Engineer: The target is a DUF4160 domain-containing protein from Cytophagales: MPTVLYVNGYRFFFWMNEHEPIHIHVEKGKCHARIVLVPDIVVSYNHGFKRNEMRTIMDIIICNYEKIIQSWHNAFNK

The starting binder is a nanobody, numbered sequentially along its chain: QVQLVESGGGLVQPGGSLRLSCAASGRLFRKIAINWVRQPPGKGLEWVSGISGSGRITTYADSVEGRFTIIRDNDKKMVYLQMTSLKTEDTAVYYCAKGGIPGNEPYLLYEGQGTQVTVSS

Backbone model:
């Protein structure tokens, strides 16, 4: 599962489950989350990240949205 | 890094109306679902209403359905909560928050200081 972004210790990557909506996983230490990206940006799962950490994660996703979407299409030929 | 700012709160009598505003800054507002949550005095956060990024899907807590209307204007980067038939139980600090559409409070991100609504009896 290749890393899409590594920013401020947060590792953003795709999971191998292509039948779900476009989403990205994020991990740091023992914490992990999943964020759906289309049609809306929605946190669908959060284990361990505090509110300030989720705010940072969402800012990173928003700043890099087009790159993340393009990386997803490149990874899954869609 | 405050991206949502609430305004429009105030003191209102029971049965009155008030419109809250949530002004957004930053990118991709059209992709971000917005929710209103509130914190009554001495209590925890309570989800009130949500609206999808497109505005096509709206949801409401049972306690406000039929009295409150959530509206968004993506060109102006605004979300509104139109409140009518206000009750003393609606007294709270109201926050707008980024995140999922219905009732999943742990994933709602609020950044502003909120806006106080006081329904005076």

All structures and binding outcomes here are computed predictions, not measurements.

The first trial is L109Q. Binder L109 rests against target M54 and M58. If this variant were made, would it lose grip?

Analyst: Yes, its predicted grip loosens, and no reliable pose emerges. A polar amide probably suits those greasy methionines poorly. The start remains the working design.

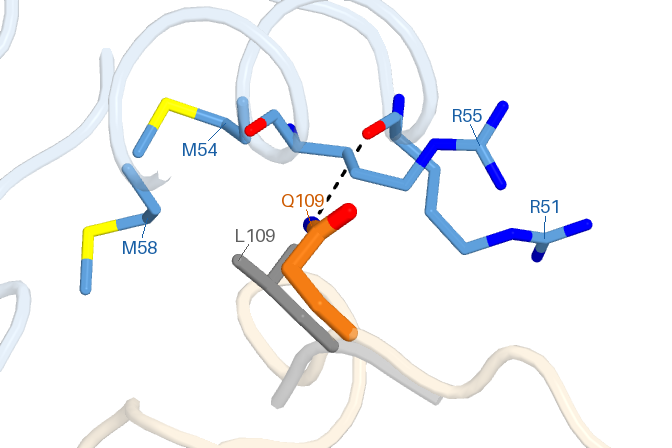
L109Q near target R51, M54, R55 and M58, with the old side chain gray, the new one orange and target residues blue. In every panel, a dashed line is a polar contact in that particular model; the text follows the consensus of the predictions, so the two can differ.

Engineer: Binder R27 touches target I62, hydrogen-bonds to its backbone and salt-bridges to E66. Binder Y107 lies along target V43 through N46, bonding to N46's backbone. Which direction does affinity move with R27Y/Y107W?

Analyst: Downward in the prediction, with no trustworthy pose. Losing arginine's charge or tyrosine's hydroxyl could matter, but the mutations aren't separated.

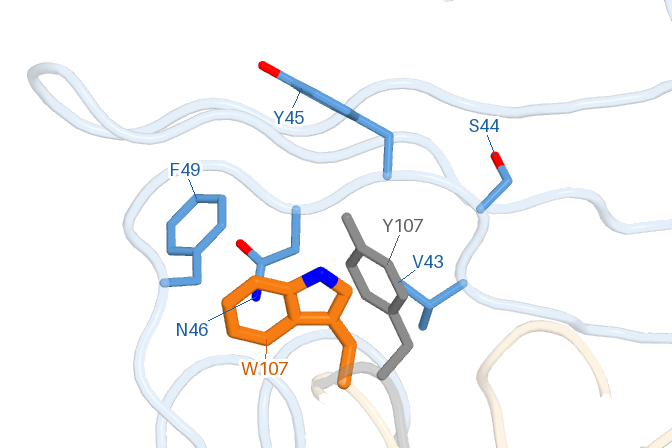
Y107W with target V43, S44, Y45, N46 and F49.

Engineer: Binder G53 hydrogen-bonds through its backbone to target D40. Does G53R favour binding or disfavour it?

Analyst: It's predicted to disfavour it. The pose is uncertain, but such a close backbone approach may leave no room for arginine.

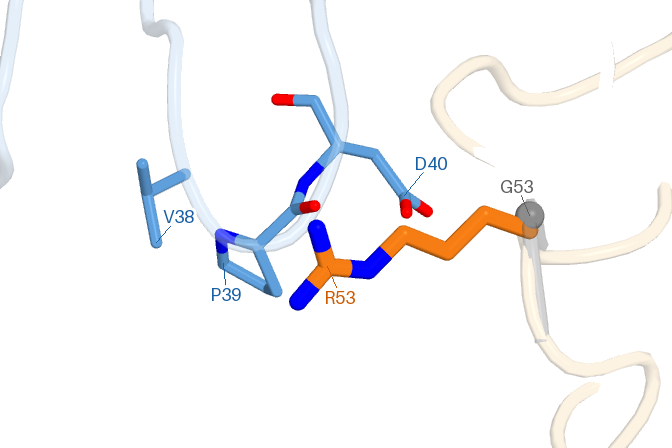
G53R laid onto the earlier pose, beside target V38, P39 and D40.

Engineer: Binder I32 only grazes target I62. How's binding affected by I32F?

Analyst: Positively, as modelled. F32 reaches target I41, M58 and I62, so the ring likely fills a hydrophobic patch better. Binder residues 108 to 110 gain hydrogen bonds with target R51 and R55, while binder Y107 loses several contacts. I32F joins the working design.

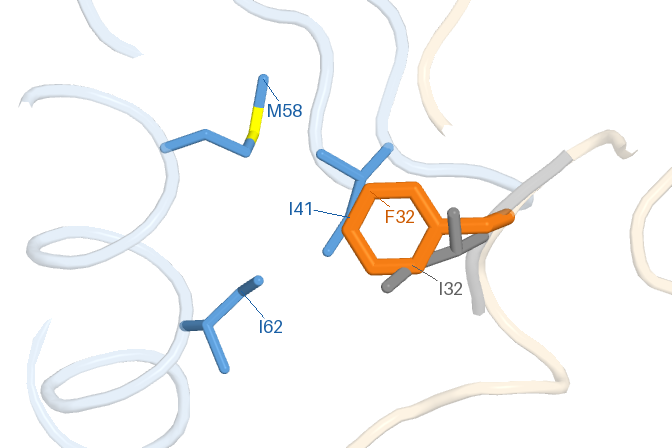
I32F with target I41, M58 and I62.

Engineer: Binder P102 brushes target V43, and binder L108's backbone bonds to target R51. Would a P102S/L108W variant lose grip?

Analyst: Yes, its grip is expected to loosen. S102 bonds to target N46's backbone, but W108 finds no stable contact, and binder L109 and Y110 lose their hydrogen bonds to target R55. Those losses may outweigh the gain.

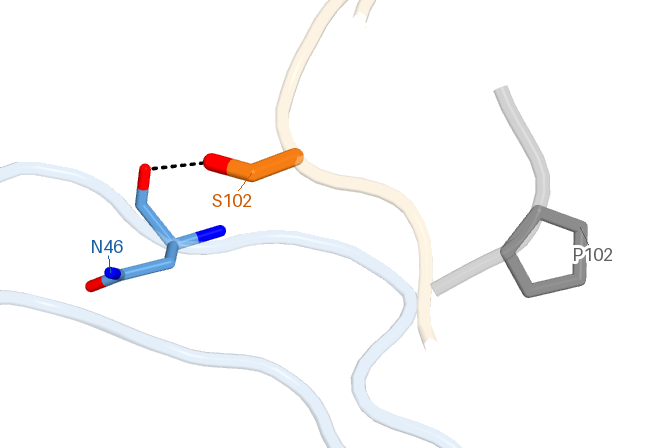
P102S near target N46, with the old binder laid onto the new pose.

Engineer: Which way does affinity move with L108W alone, at the position bonding to target R51?

Analyst: Downward, by prediction. W108 only skims R51, the same bonds to target R55 disappear, and binder Y110 leaves target M58. Tryptophan is enough to hurt, perhaps because its bulk shifts the loop.

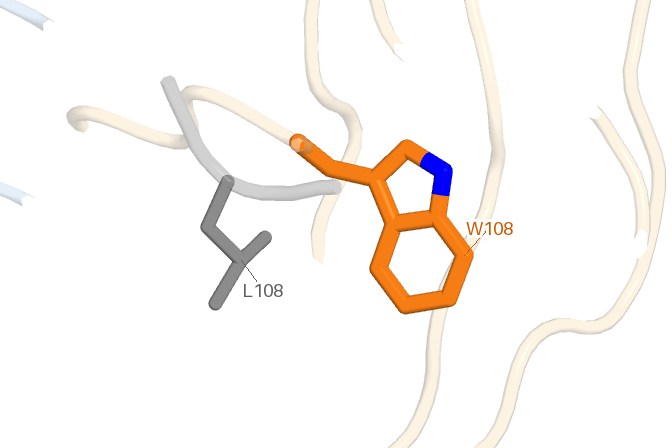
L108W, with the old binder laid onto the new pose.

Engineer: Binder A33 and P102 make glancing contact with target D40 and V43, respectively. Does A33P/P102I favour binding or disfavour it?

Analyst: It strongly favours predicted binding. P33 settles against target D40 and V42, and I102 against S44 and Y45. Binder G99 and I101 gain backbone bonds with target V43's backbone, though binder K31 loses its bond to target P39, and binder E111 its salt bridge to target R55. A closer fit along the target's strand may explain the gain, but neither mutation can take sole credit. Both are carried forward.

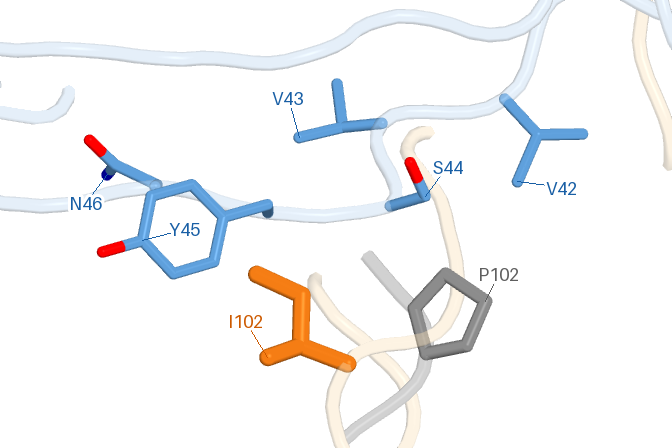
P102I with target V42, V43, S44, Y45 and N46.

Engineer: Binder R30 grazes target D40. Binder K31 leans on target I41 and Y65 and pairs backbones with I41. How's binding affected by R30N/K31L?

Analyst: It isn't, really, in the prediction. Both replacements keep those contacts, suggesting that the backbone and hydrocarbon portion of residue 31 matter more than its charge. Neither is kept.

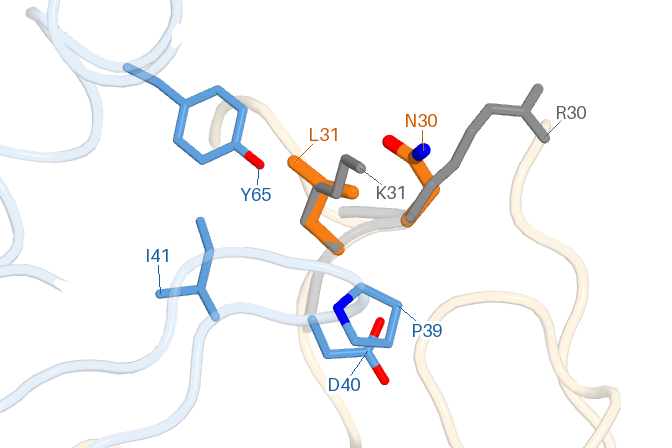
R30N/K31L with target P39, D40, I41 and Y65.

Engineer: Binder I101 pairs backbones with target V43. If the I101G variant were made, would it lose grip?

Analyst: No, its modelled grip tightens. Yet G101 gives up that bond and merely brushes target V42, while binder R27 and I102 lose some packing. The contacts don't explain the gain; glycine may relieve loop strain. I101G enters the working design.

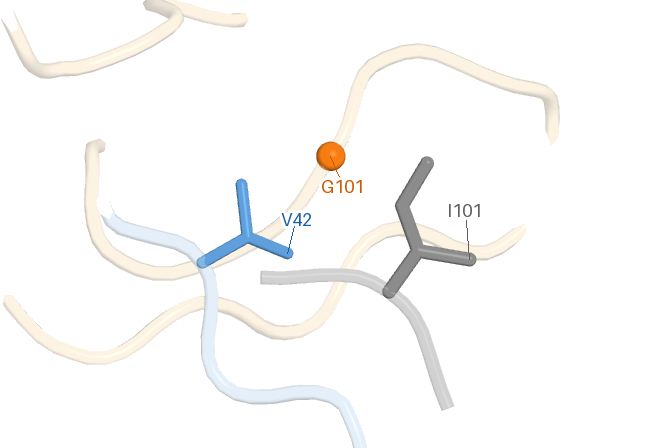
I101G near target V42, with the old binder laid onto the new pose.

Engineer: Binder L28 sits against I62 and Y65 on the target's helical surface. Which direction does affinity move with L28V?

Analyst: Sharply downward, as computed. V28 touches both, and binder R27 gains a bond to target C63's backbone, so the contacts leave the drop unexplained. Shorter, beta-branched valine may fit less snugly.

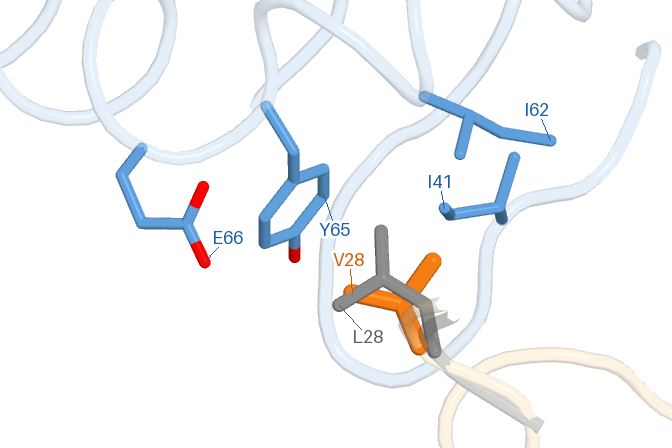
L28V with target I41, I62, Y65 and E66.

Engineer: Binder Y110 lies against target R55 and M58, hydrogen-bonding to D59 and R55's backbone. Does Y110Q favour binding or disfavour it?

Analyst: It heavily disfavours predicted binding. Q110 holds no lasting contact, and the backbone bond with target V43 slips from binder G99 to G100. Glutamine can hydrogen-bond, but probably can't replace the ring's broad packing surface.

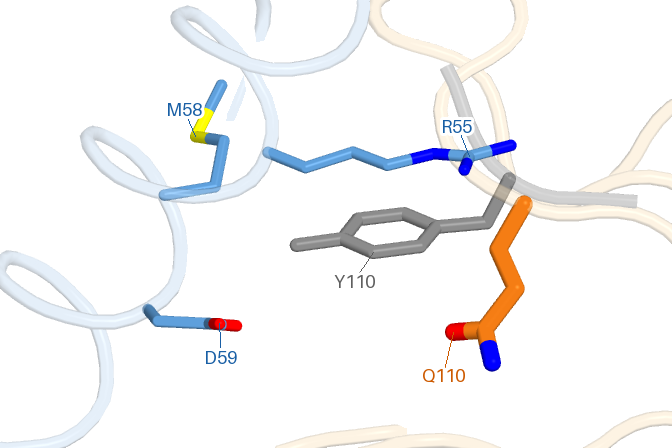
Y110Q with target R55, M58 and D59.

Engineer: Binder R30 hardly reaches target D40. How's binding affected by R30K?

Analyst: Predicted binding hardly changes. Lysine keeps the charge and the marginal contact, which fits a peripheral role. R30 stays.

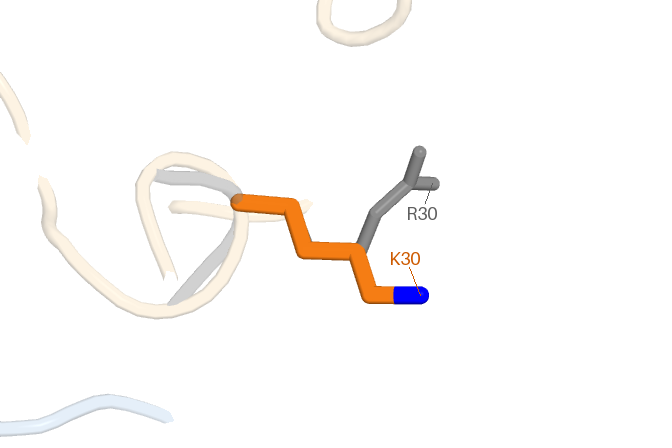
R30K on the binder.

Engineer: Binder R56 has no consistent target contact. Would an R56K variant lose grip?

Analyst: No, its expected grip stays about the same. K56 doesn't engage either, so this conservative swap likely has little to disturb. R56 stays.

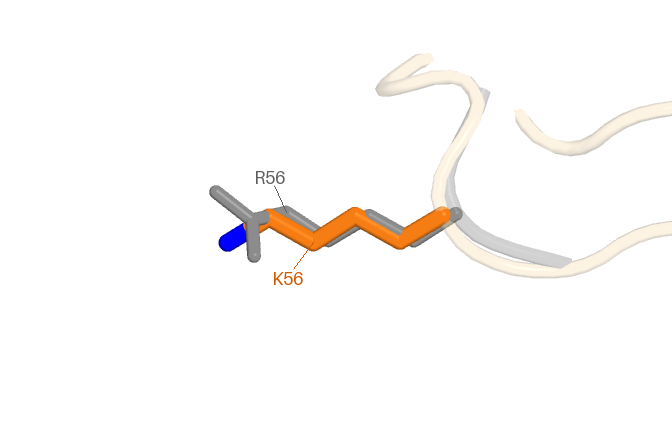
R56K on the binder.

Engineer: Binder G101 just skims target V42. Which way does affinity move with G101L?

Analyst: Downward in the model, although L101 restores the backbone bond with target V43 and binder R27 regains packing against target I62. Glycine beats both leucine and isoleucine, suggesting that flexibility or small size is worth more here than that bond.

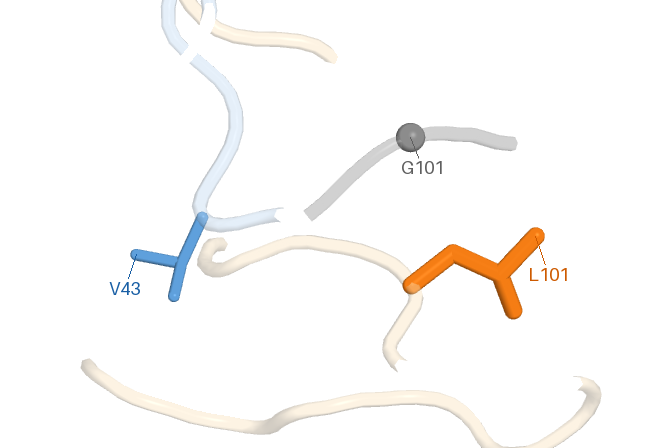
G101L near target V43, with the old binder laid onto the new pose.

Engineer: Binder L109 nestles among target M54, R55 and M58, its backbone bonding to R55. Does L109F favour binding or disfavour it?

Analyst: It's predicted to disfavour it greatly. F109 keeps that bond and both methionines and reaches target V43. However, binder F32 loses target M58, binder Y107 loses target V43, and strand pairing shifts from binder G99 to G100. The ring probably crowds its neighbours.

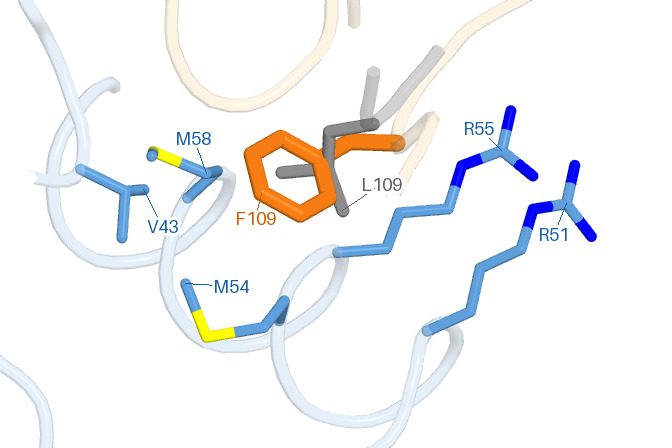
L109F with target V43, R51, M54, R55 and M58.

Engineer: Binder K31 contacts target I41 and Y65, while binder I34 has no regular target partner. How's binding affected by K31L/I34M?

Analyst: Very negatively, as modelled. L31 keeps the contacts and M34 makes none, but binder G99 loses its bond to target V43, and binder Y110 leaves target M58. K31L was tolerated alongside R30N, so I34M may be disturbing the nanobody's core, though no trial isolates it.

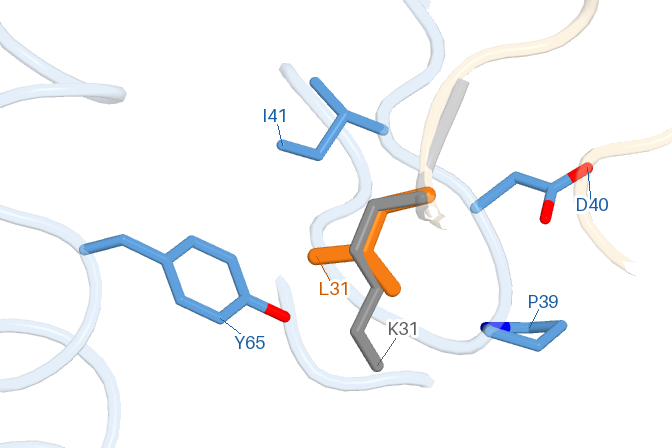
K31L with target P39, D40, I41 and Y65.

Engineer: Neither binder E105 nor P106 holds onto the target. If the E105L/P106E variant were made, would it lose grip?

Analyst: No, its predicted grip is essentially unchanged. Nearby contacts shuffle, but neither new residue engages, so this stretch probably faces solvent. The working design stands.

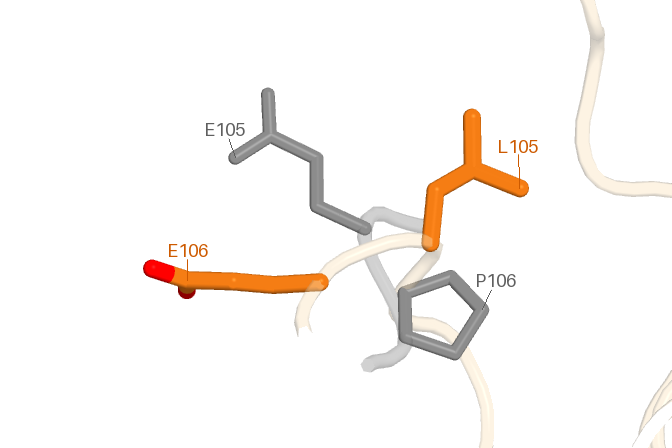
E105L/P106E on the binder.

Engineer: Which design comes out best overall?

Analyst: The one carrying I32F/A33P/I101G/P102I, with a confidently modelled interface and far better predicted binding than the start: QVQLVESGGGLVQPGGSLRLSCAASGRLFRKFPINWVRQPPGKGLEWVSGISGSGRITTYADSVEGRFTIIRDNDKKMVYLQMTSLKTEDTAVYYCAKGGGIGNEPYLLYEGQGTQVTVSS

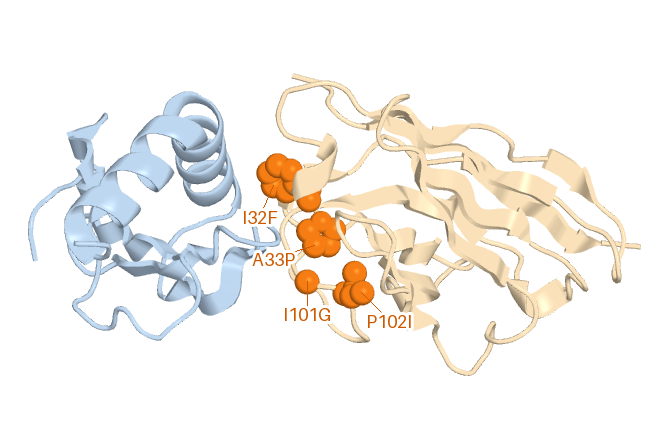
The final complex, target pale blue and binder pale orange, with side chains that differ from the start as orange spheres.

Engineer: What does this target want from a binder?

Analyst: The predictions favour well-fitted hydrophobic side chains against target I41, M54, M58, I62 and Y65: leucine at binder positions 28 and 109, phenylalanine at 32, and tyrosine at 110, which also bonds to target D59. Around them, binder R27 and E111 form salt bridges with target E66 and R51.

Along target D40 through N46, they favour backbone hydrogen bonds from binder K31, G53 and G99, supported by Y107, the P33/I102 pair and glycine at 101. Binder positions 30, 56, 105 and 106 tolerate the substitutions tried.

They disfavour valine at binder position 28, glutamine at 109 or 110, and added bulk at 53, 101, 108 or 109, as well as R27Y/Y107W and K31L/I34M. Fit appears to matter most, since an extra contact can come at its neighbours' expense.